The target was a DUF2459 domain-containing protein from an unclassified Pseudomonas: MFRVEFGWGDEDFYRAPQATLSPALRALFGSTATVLHAVKIDADPRRRFAASEVIEVRVTEDGYRRLLAFVAGTFTHSATGTLVVLGPGLYGESRFYQAEGRYSLFYTCNTWVAEALAASNCPMSPAAVITAGNLMSQLRRATGGGASCLATR

The starting design was a 63-residue minibinder: MKKKKKNYKLEIRHDYEDSPGGSSSLILFKEAIDELIKKVEKGEDDDDEDVYLLIRILKKDKK

Folding the sequences together gives this model.
């Protein structure tokens, strides 16, 4: 059984990770292009990414469908309706795809994940999420420290 | 009466040292990917559209 990891971010940061002189300056004026990084994962991500924290979250069927619609809507489609493939990804079996949305000081990859969770009916405030710590803090609150997003409003 | 209730799971990966402020990504299981493929590849009856699923493209990379 496999999984797919989706990361969203600025094309320059993702595909050309060499340090640039003014990453903060580019963030102030907004990124011009964003990408989705899709990675096929054949093993447990906790073993594959030992330095990362991996959190399981459970959502309702309705939340799942909304989350998928959000993820699907993040891909840019060509005039013929196909995905726009930009090239090989950073590691493993992976690819970069052209994505919708703009990366900025106020909208990061962490914000994007928070929006996916909000779409799945998790009680998230994506506008308040900039860092991974912000996201984790909201996620713990949204699940009450468990694995399931709170269903009631 | 208890209805058949499907709860889907997903995973969130946090990498606190990847960049300033850390990074996060969304991990979807095969069941979620299969559902996405079904909707996107052929379109539903009202969703008939030309689509190239990222997952089918990833699978074709192994050629």
């Amino acid at each position: 059984m496999f999984r797919v990891e989706f990361g969203w971010g600025d094309e320059d940061f993702y595909r050309a990770p060499q340090a640039t002189l003014s990453p903060a300056l580019r963030a102030l004026f907004g990124s011009t292009a964003t990408v989705l990084h899709a990675v096929k994962i054949d093993a447990d991500p906790r073993r594959r990414f030992a330095a990362s924290e991996v959190i399981e979250v459970r959502v309702t069927e309705d939340g799942y469908r909304r989350l998928l619609a959000f993820v699907a809507g993040t891909f840019t489609h060509s005039a013929t309706g196909t995905l726009v493939v930009l090239g090989p990804g950073l590691y493993g079996e992976s690819r970069f795809y052209q994505a919708e949305g703009r990366y900025s000081l106020f909208y990061t990859c962490n914000t994007w994940v928070a929006e996916a969770l909000a779409a799945s009916n998790c009680p998230m405030s994506p506008a308040a999420v900039i860092t991974a710590g912000n996201l984790m803090s909201q996620l713990r609150r949204a699940t009450g420290g468990g694995a399931s997003c709170l269903a009631t409003r | 009466m208890k209805k058949k209730k499907k709860n889907y799971k997903l995973e969130i990966r946090h990498d606190y040292e990847d960049s300033p402020g850390g990074s996060s990504s969304l991990i979807l299981f095969k069941e979620a990917i299969d559902e996405l493929i079904k909707k996107v590849e052929k379109g539903e009856d009202d969703d008939d559209e030309d689509v190239y699923l990222l997952i089918r493209i990833l699978k074709k990379d192994k050629k």

The binder's first strand paired with the target's backbone from Glu53 to Val59, and its second with the stretch from Phe2 to Phe6. Its first helix lay against target Tyr64 and Leu68, and its second reached target Phe75, Leu83 and Tyr97. All structures and outcomes described here were computed, and none was verified by measurement.

Mutant 1 changed binder leucine 53 to serine and aspartate 61 to phenylalanine, and was predicted to bind far more strongly than the starting design. Asp61 had made no lasting contact, whereas Phe61 settled among target Phe2, Val4, Ala38, Val39, Lys40 and Glu93. Ser53 added a hydrogen bond to target His77, where the leucine had only grazed target Leu83. Burying a ring in a largely nonpolar pocket plausibly helped, although the edits were not separated. This mutant became the running best.

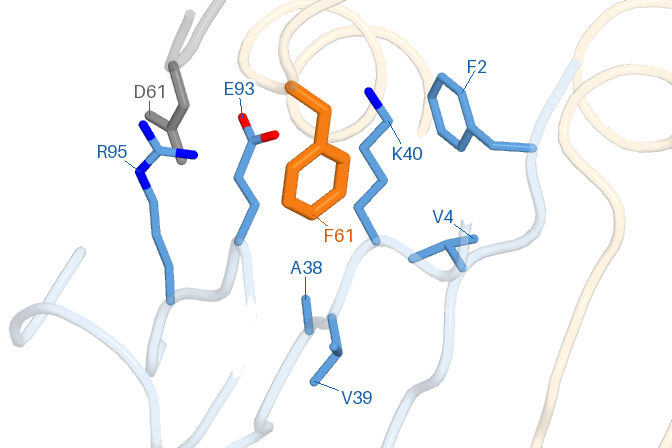
Aspartate 61 (gray, old binder laid onto the new pose) to phenylalanine (orange), with target residues including Phe2, Val4, Lys40 and Glu93 (blue). Throughout, dashed lines are the polar contacts of just the one model drawn; some don't hold up in repeat predictions, and the text doesn't count them.

Mutant 2, binder arginine 13 to threonine and isoleucine 57 to methionine, had a modelled interface likely worse than that of the running best. The short threonine gave up a salt bridge to target Glu5, hydrogen bonds to target Ser52 and Tyr91, and contact with target Phe49. Met57 kept the isoleucine's partners and added target Phe6, so the missing arginine seemed the likelier cause. Neither edit was kept.

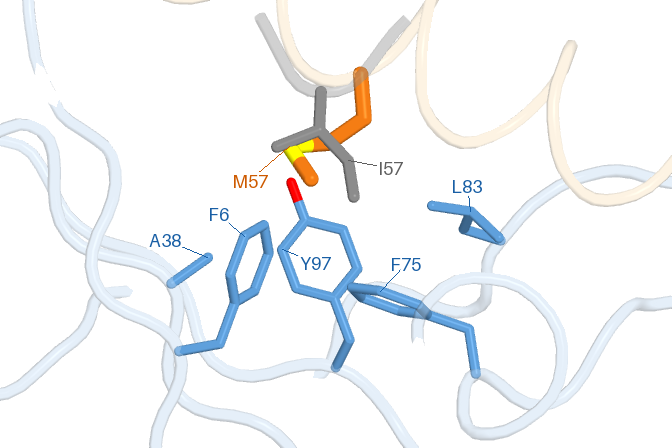
Isoleucine 57 to methionine, with target Phe6, Phe75, Leu83 and Tyr97.

For mutant 3, binder leucine 28 to phenylalanine, computed binding was weaker. The ring retained the leucine's contacts with target Phe6 and Leu67 and added target Tyr64, Leu68 and Val71, but binder Leu36 and Val51 lost touch with target Leu68. The extra bulk may have crowded its neighbours, and the edit was dropped.

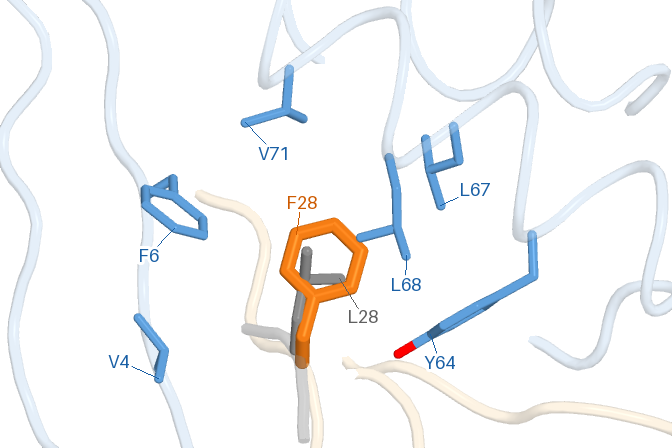
Leucine 28 to phenylalanine, with target Phe6, Tyr64, Leu67, Leu68 and Val71.

With binder phenylalanine 29 to tyrosine and alanine 32 to valine in mutant 4, predicted binding was roughly maintained. Tyr29 still lay against target Arg3 and added a hydrogen bond to it, while Val32 met target Tyr64 as the alanine had. A new hydrogen bond can yield little when it replaces bonds to water. The running best was unchanged.

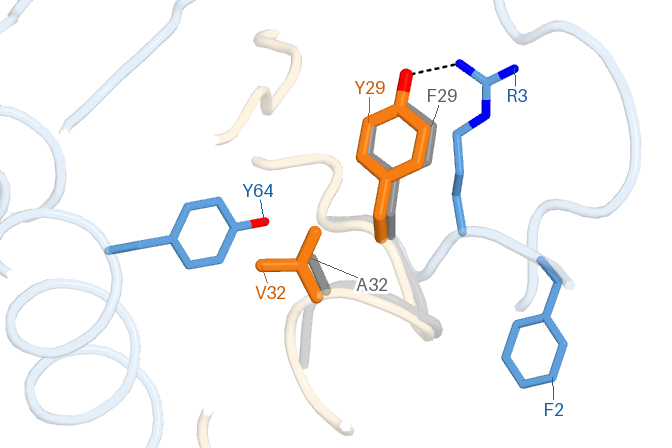
Phenylalanine 29 to tyrosine and alanine 32 to valine, with target Phe2, Arg3 and Tyr64.

Mutant 5 changed binder tyrosine 16 to phenylalanine and serine 24 to threonine, which was predicted to make little difference. Phe16 lost the hydrogen bond to target Glu53 but gained a backbone bond to target Ala51. Thr24 preserved the hydrogen bonds to target Asn110, while its packing shifted to target Ala132 and Leu135. The exchanges apparently balanced, and neither edit was adopted.

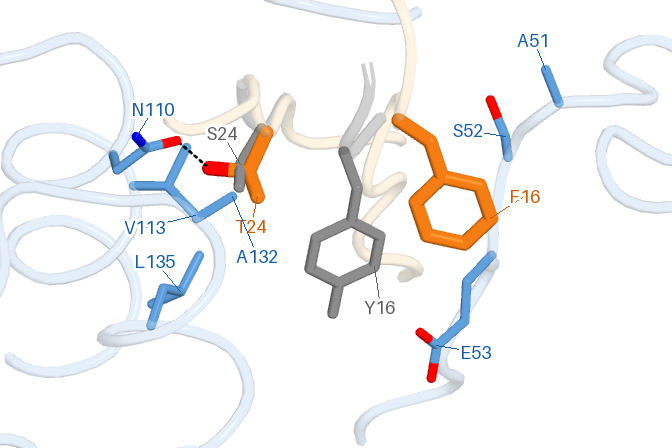
Tyrosine 16 to phenylalanine and serine 24 to threonine, with target Ala51, Glu53, Asn110 and Ala132.

The modelled interface of mutant 6, binder leucine 54 to methionine and leucine 58 to valine, was probably poorer than that of the running best. Met54 kept target Leu68 and Ala72 and also reached target Phe6 and Val71. Leu58 had rested on target Phe2 and Val4, but the shorter valine only brushed the former. That retreat may have outweighed anything the methionine offered, and both edits were discarded.

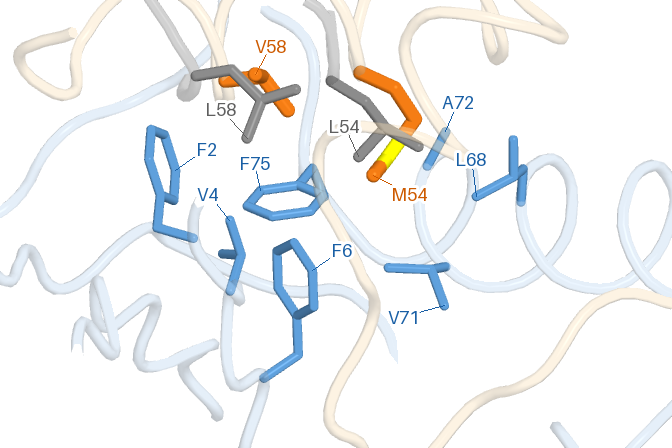
Leucine 54 to methionine and leucine 58 to valine, with target Phe2, Val4, Leu68 and Ala72.

For mutant 7, binder lysine 30 to methionine and phenylalanine 61 to methionine, the computation gave weaker binding. Position 30 held target Phe2 as before. Met61 stayed against target Val4 and Lys40 but lost the rest of the ring's partners, suggesting that a slender chain filled the pocket less well. The running best stood.

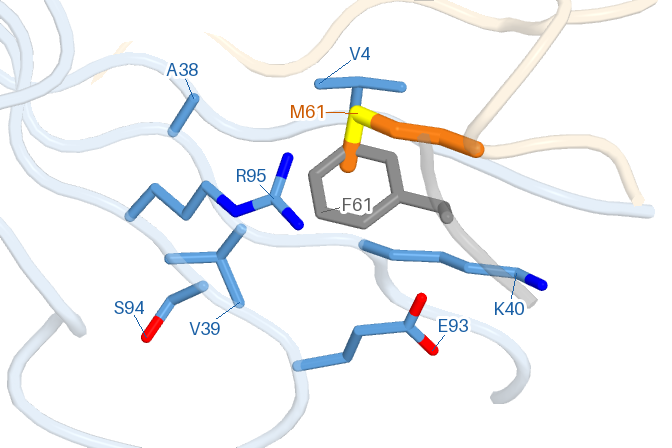
Phenylalanine 61 to methionine, with target Val4, Ala38, Val39, Lys40 and Glu93.

With binder isoleucine 12 to valine, phenylalanine 29 to tyrosine and aspartate 45 to isoleucine in mutant 8, predicted binding was enhanced. Val12 kept its strand pairing and traded target Val113 for Leu139, and Tyr29 again bonded to target Arg3. Asp45 had scarcely reached target Arg65, whereas Ile45 lay against target Glu61 and Arg65, and binder Asp47 gained a salt bridge to that arginine. Since Tyr29 had brought no evident gain in mutant 4, the other edits seemed likelier contributors, but none was isolated. All three entered the running best.

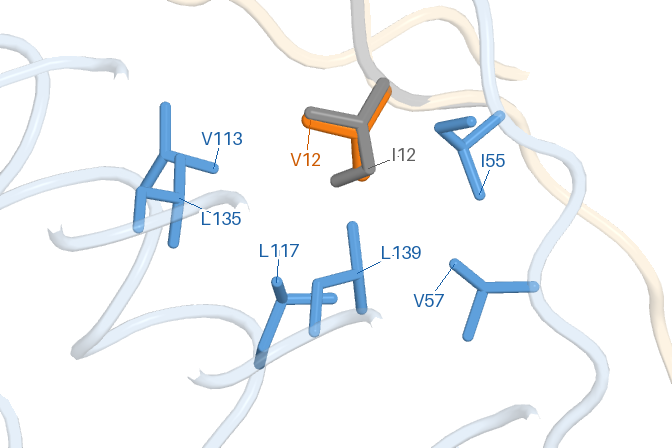
Isoleucine 12 to valine, with target Ile55, Val113, Leu117 and Leu139.

Mutant 9 changed binder glutamate 11 to serine and arginine 13 to glutamine, and was predicted to bind far more weakly. Ser11 forfeited salt bridges to target Arg3 and Arg46. Gln13 still touched target Phe49, Ser52 and Val54 but lost the bonds to target Glu5 and Tyr91. As in mutant 2, complementary charge along this strand appeared to matter. The edits were rejected.

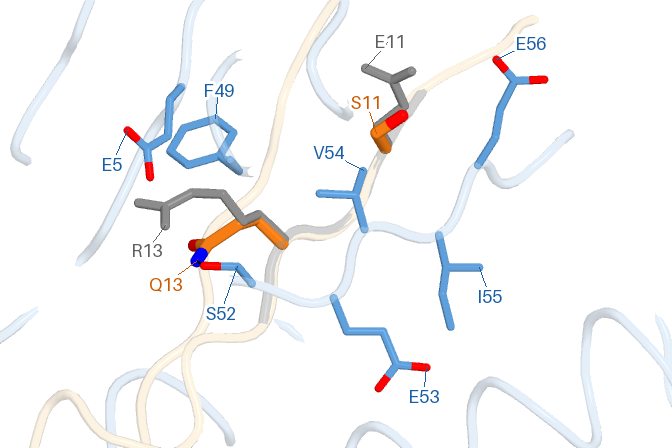
Glutamate 11 to serine and arginine 13 to glutamine, with target Glu5, Phe49, Ser52 and Val54.

Mutant 10, binder aspartate 50 to lysine, had a modelled interface likely better than that of the running best. The aspartate had touched target Ala72 and His77, and the lysine touched only the histidine. Elsewhere, binder Tyr8 gained a hydrogen bond to target Glu61. The local contacts did not explain the improvement. Lys50 was carried forward.

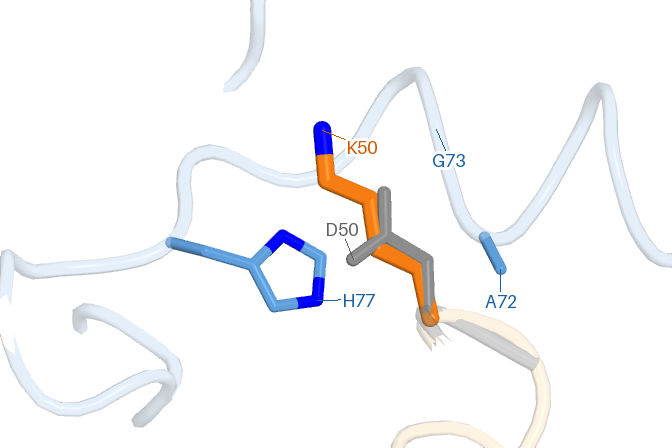
Aspartate 50 to lysine, with target Ala72, Gly73 and His77.

For mutant 11, binder leucine 54 to alanine, computed binding was far weaker. The leucine had pressed against target Leu68 and Ala72, which the alanine's methyl group hardly reached, and binder Ile45 and Asp47 also lost packing against target Arg65. The truncation probably left a hydrophobic gap between the helices. Leu54 was retained.

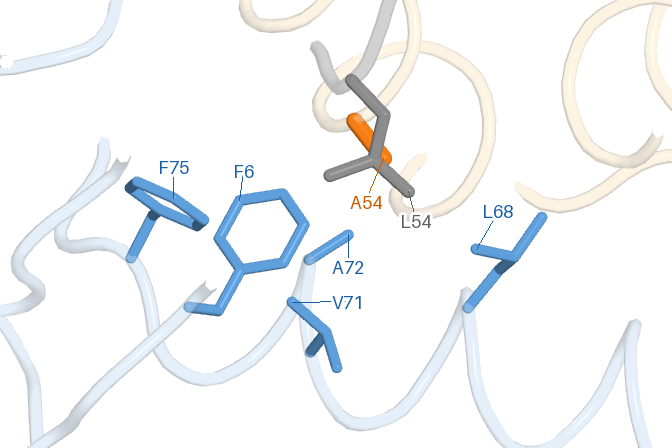
Leucine 54 to alanine, with target Leu68, Val71, Ala72 and Phe75.

With binder asparagine 7 to glutamate and histidine 14 to phenylalanine in mutant 12, binding was expected to stay about the same. Position 7 still touched target Leu150. Phe14 kept the histidine's contacts and added target Ile55 and Leu139, while binder Ser24 lost packing against target Asn110 and Val113, perhaps offsetting the gain. Neither edit was taken up.

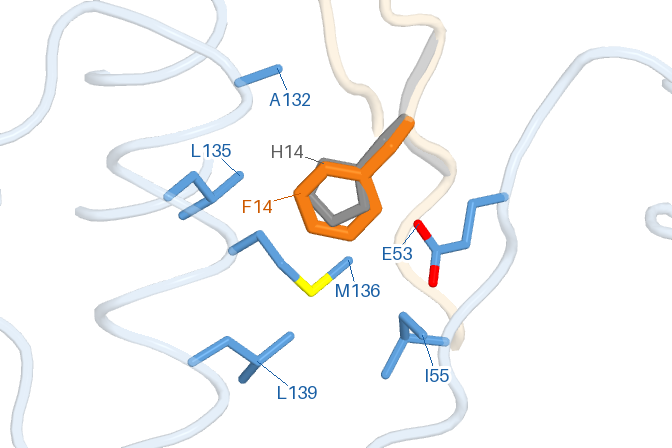
Histidine 14 to phenylalanine, with target Glu53, Ile55, Leu135, Met136 and Leu139.

Mutant 13 changed binder leucine 36 to aspartate and isoleucine 37 to valine, which was predicted to weaken binding greatly. Asp36 met the same target residues as the leucine, Tyr64, Arg65 and Leu68, and position 37 lost only a glancing contact with the last. The cost of stripping water from a carboxylate on this largely nonpolar patch was a plausible cause, despite the nearby arginine. Both edits were set aside.

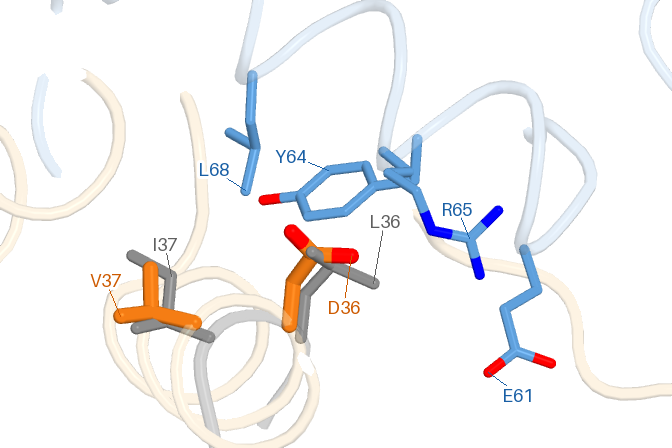
Leucine 36 to aspartate and isoleucine 37 to valine, with target Tyr64, Arg65 and Leu68.

The modelled interface of mutant 14, binder leucine 10 to alanine and aspartate 15 to glutamate, was likely on a par with that of the running best. Ala10 kept its backbone pairing but lost side-chain contact with target Val57, Val59 and Leu67. Glu15 formed a hydrogen bond to target Ser52, which the aspartate had only skimmed. Either that bond compensated or the leucine contributed little. The running best remained.

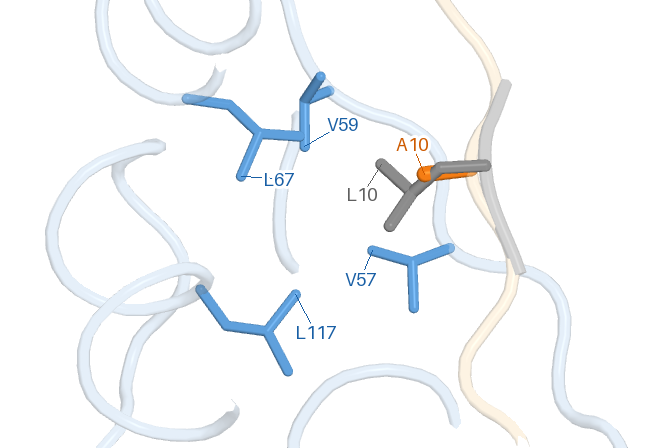
Leucine 10 to alanine, with target Val57, Val59, Leu67 and Leu117.

For mutant 15, binder histidine 14 to asparagine, leucine 28 to phenylalanine and isoleucine 33 to leucine, weaker binding was computed. Asn14 lost packing against target Glu53 and Leu135, while Leu33 made firmer contact with target Leu68. Phe28 again reached that leucine as binder Val51 lost it, so the crowding suspected in mutant 3 may have recurred. None of the edits was kept.

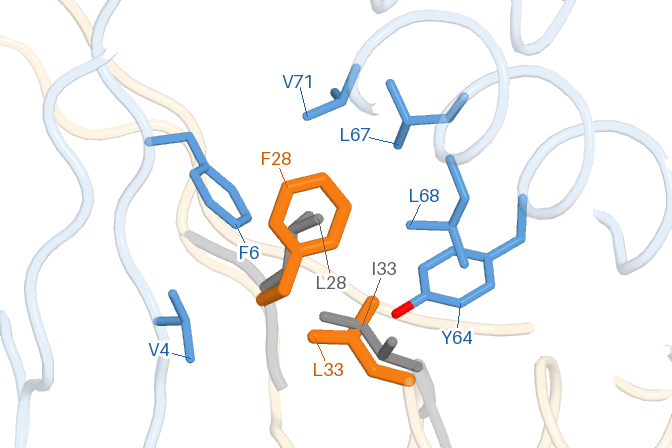
Leucine 28 to phenylalanine and isoleucine 33 to leucine, with target Phe6, Tyr64 and Leu68.

With binder leucine 26 to lysine, leucine 36 to glycine and phenylalanine 61 to leucine in mutant 16, predicted binding was sharply reduced. Lys26 left target Trp112 and Val113 for target Glu5 and lost its backbone pairing with target Phe6. Gly36 had no side chain to cover the target helix, and Leu61 reached only target Val4 and Glu93. Each loss of hydrophobic contact could have contributed, and the mutant was discarded.

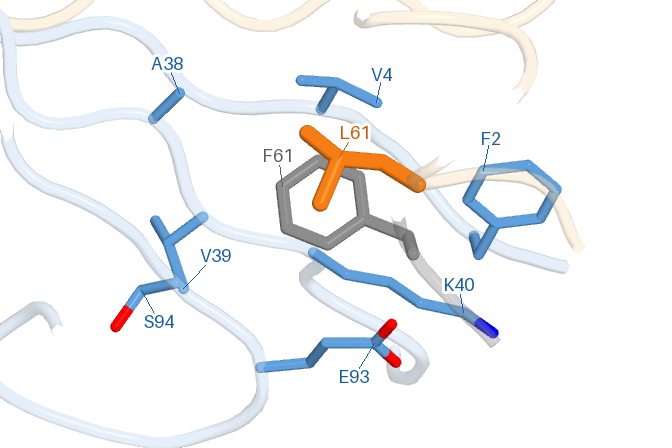
Phenylalanine 61 to leucine, with target Phe2, Val4, Lys40 and Glu93.

The best design overall was mutant 10, which included the edits of mutants 1 and 8 and was predicted to bind far more strongly than the start, with a confidently modelled interface: MKKKKKNYKLEVRHDYEDSPGGSSSLILYKEAIDELIKKVEKGEIDDDEKVYSLIRILKKFKK

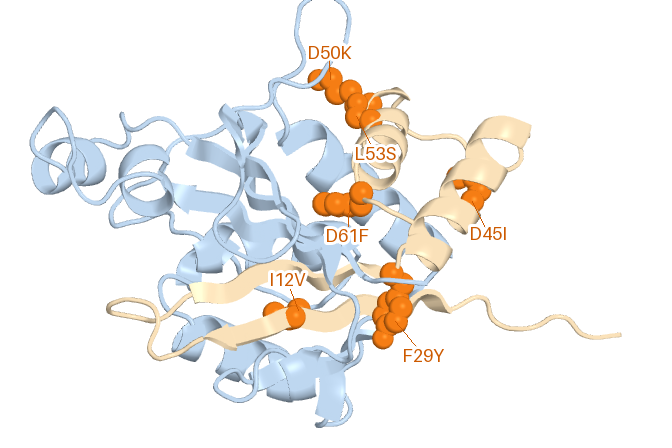
The final complex, with the target pale blue, the binder pale orange and side chains that differ from the start as orange spheres.

Taken together, the predictions favored a binder that paired both strands with the target's backbone and matched its charges, with Glu11 facing target Arg3 and Arg13 facing target Glu5. They also favored leucine-sized hydrophobic side chains, most clearly at binder position 54, against target Leu68 and Ala72. Combined edits suggested the same at binder positions 26, 36 and 58, and an aromatic ring at 61 for the pocket beside target Phe2 and Val4. Lysine was preferred to aspartate at binder position 50, while Val12, Tyr29, Ile45 and Ser53 were supported only alongside other edits. The predictions argued against removing the paired charges, shrinking the hydrophobic anchors, placing charge at binder positions 26 or 36, and enlarging binder Leu28 to phenylalanine, even though the ring touched more of the target.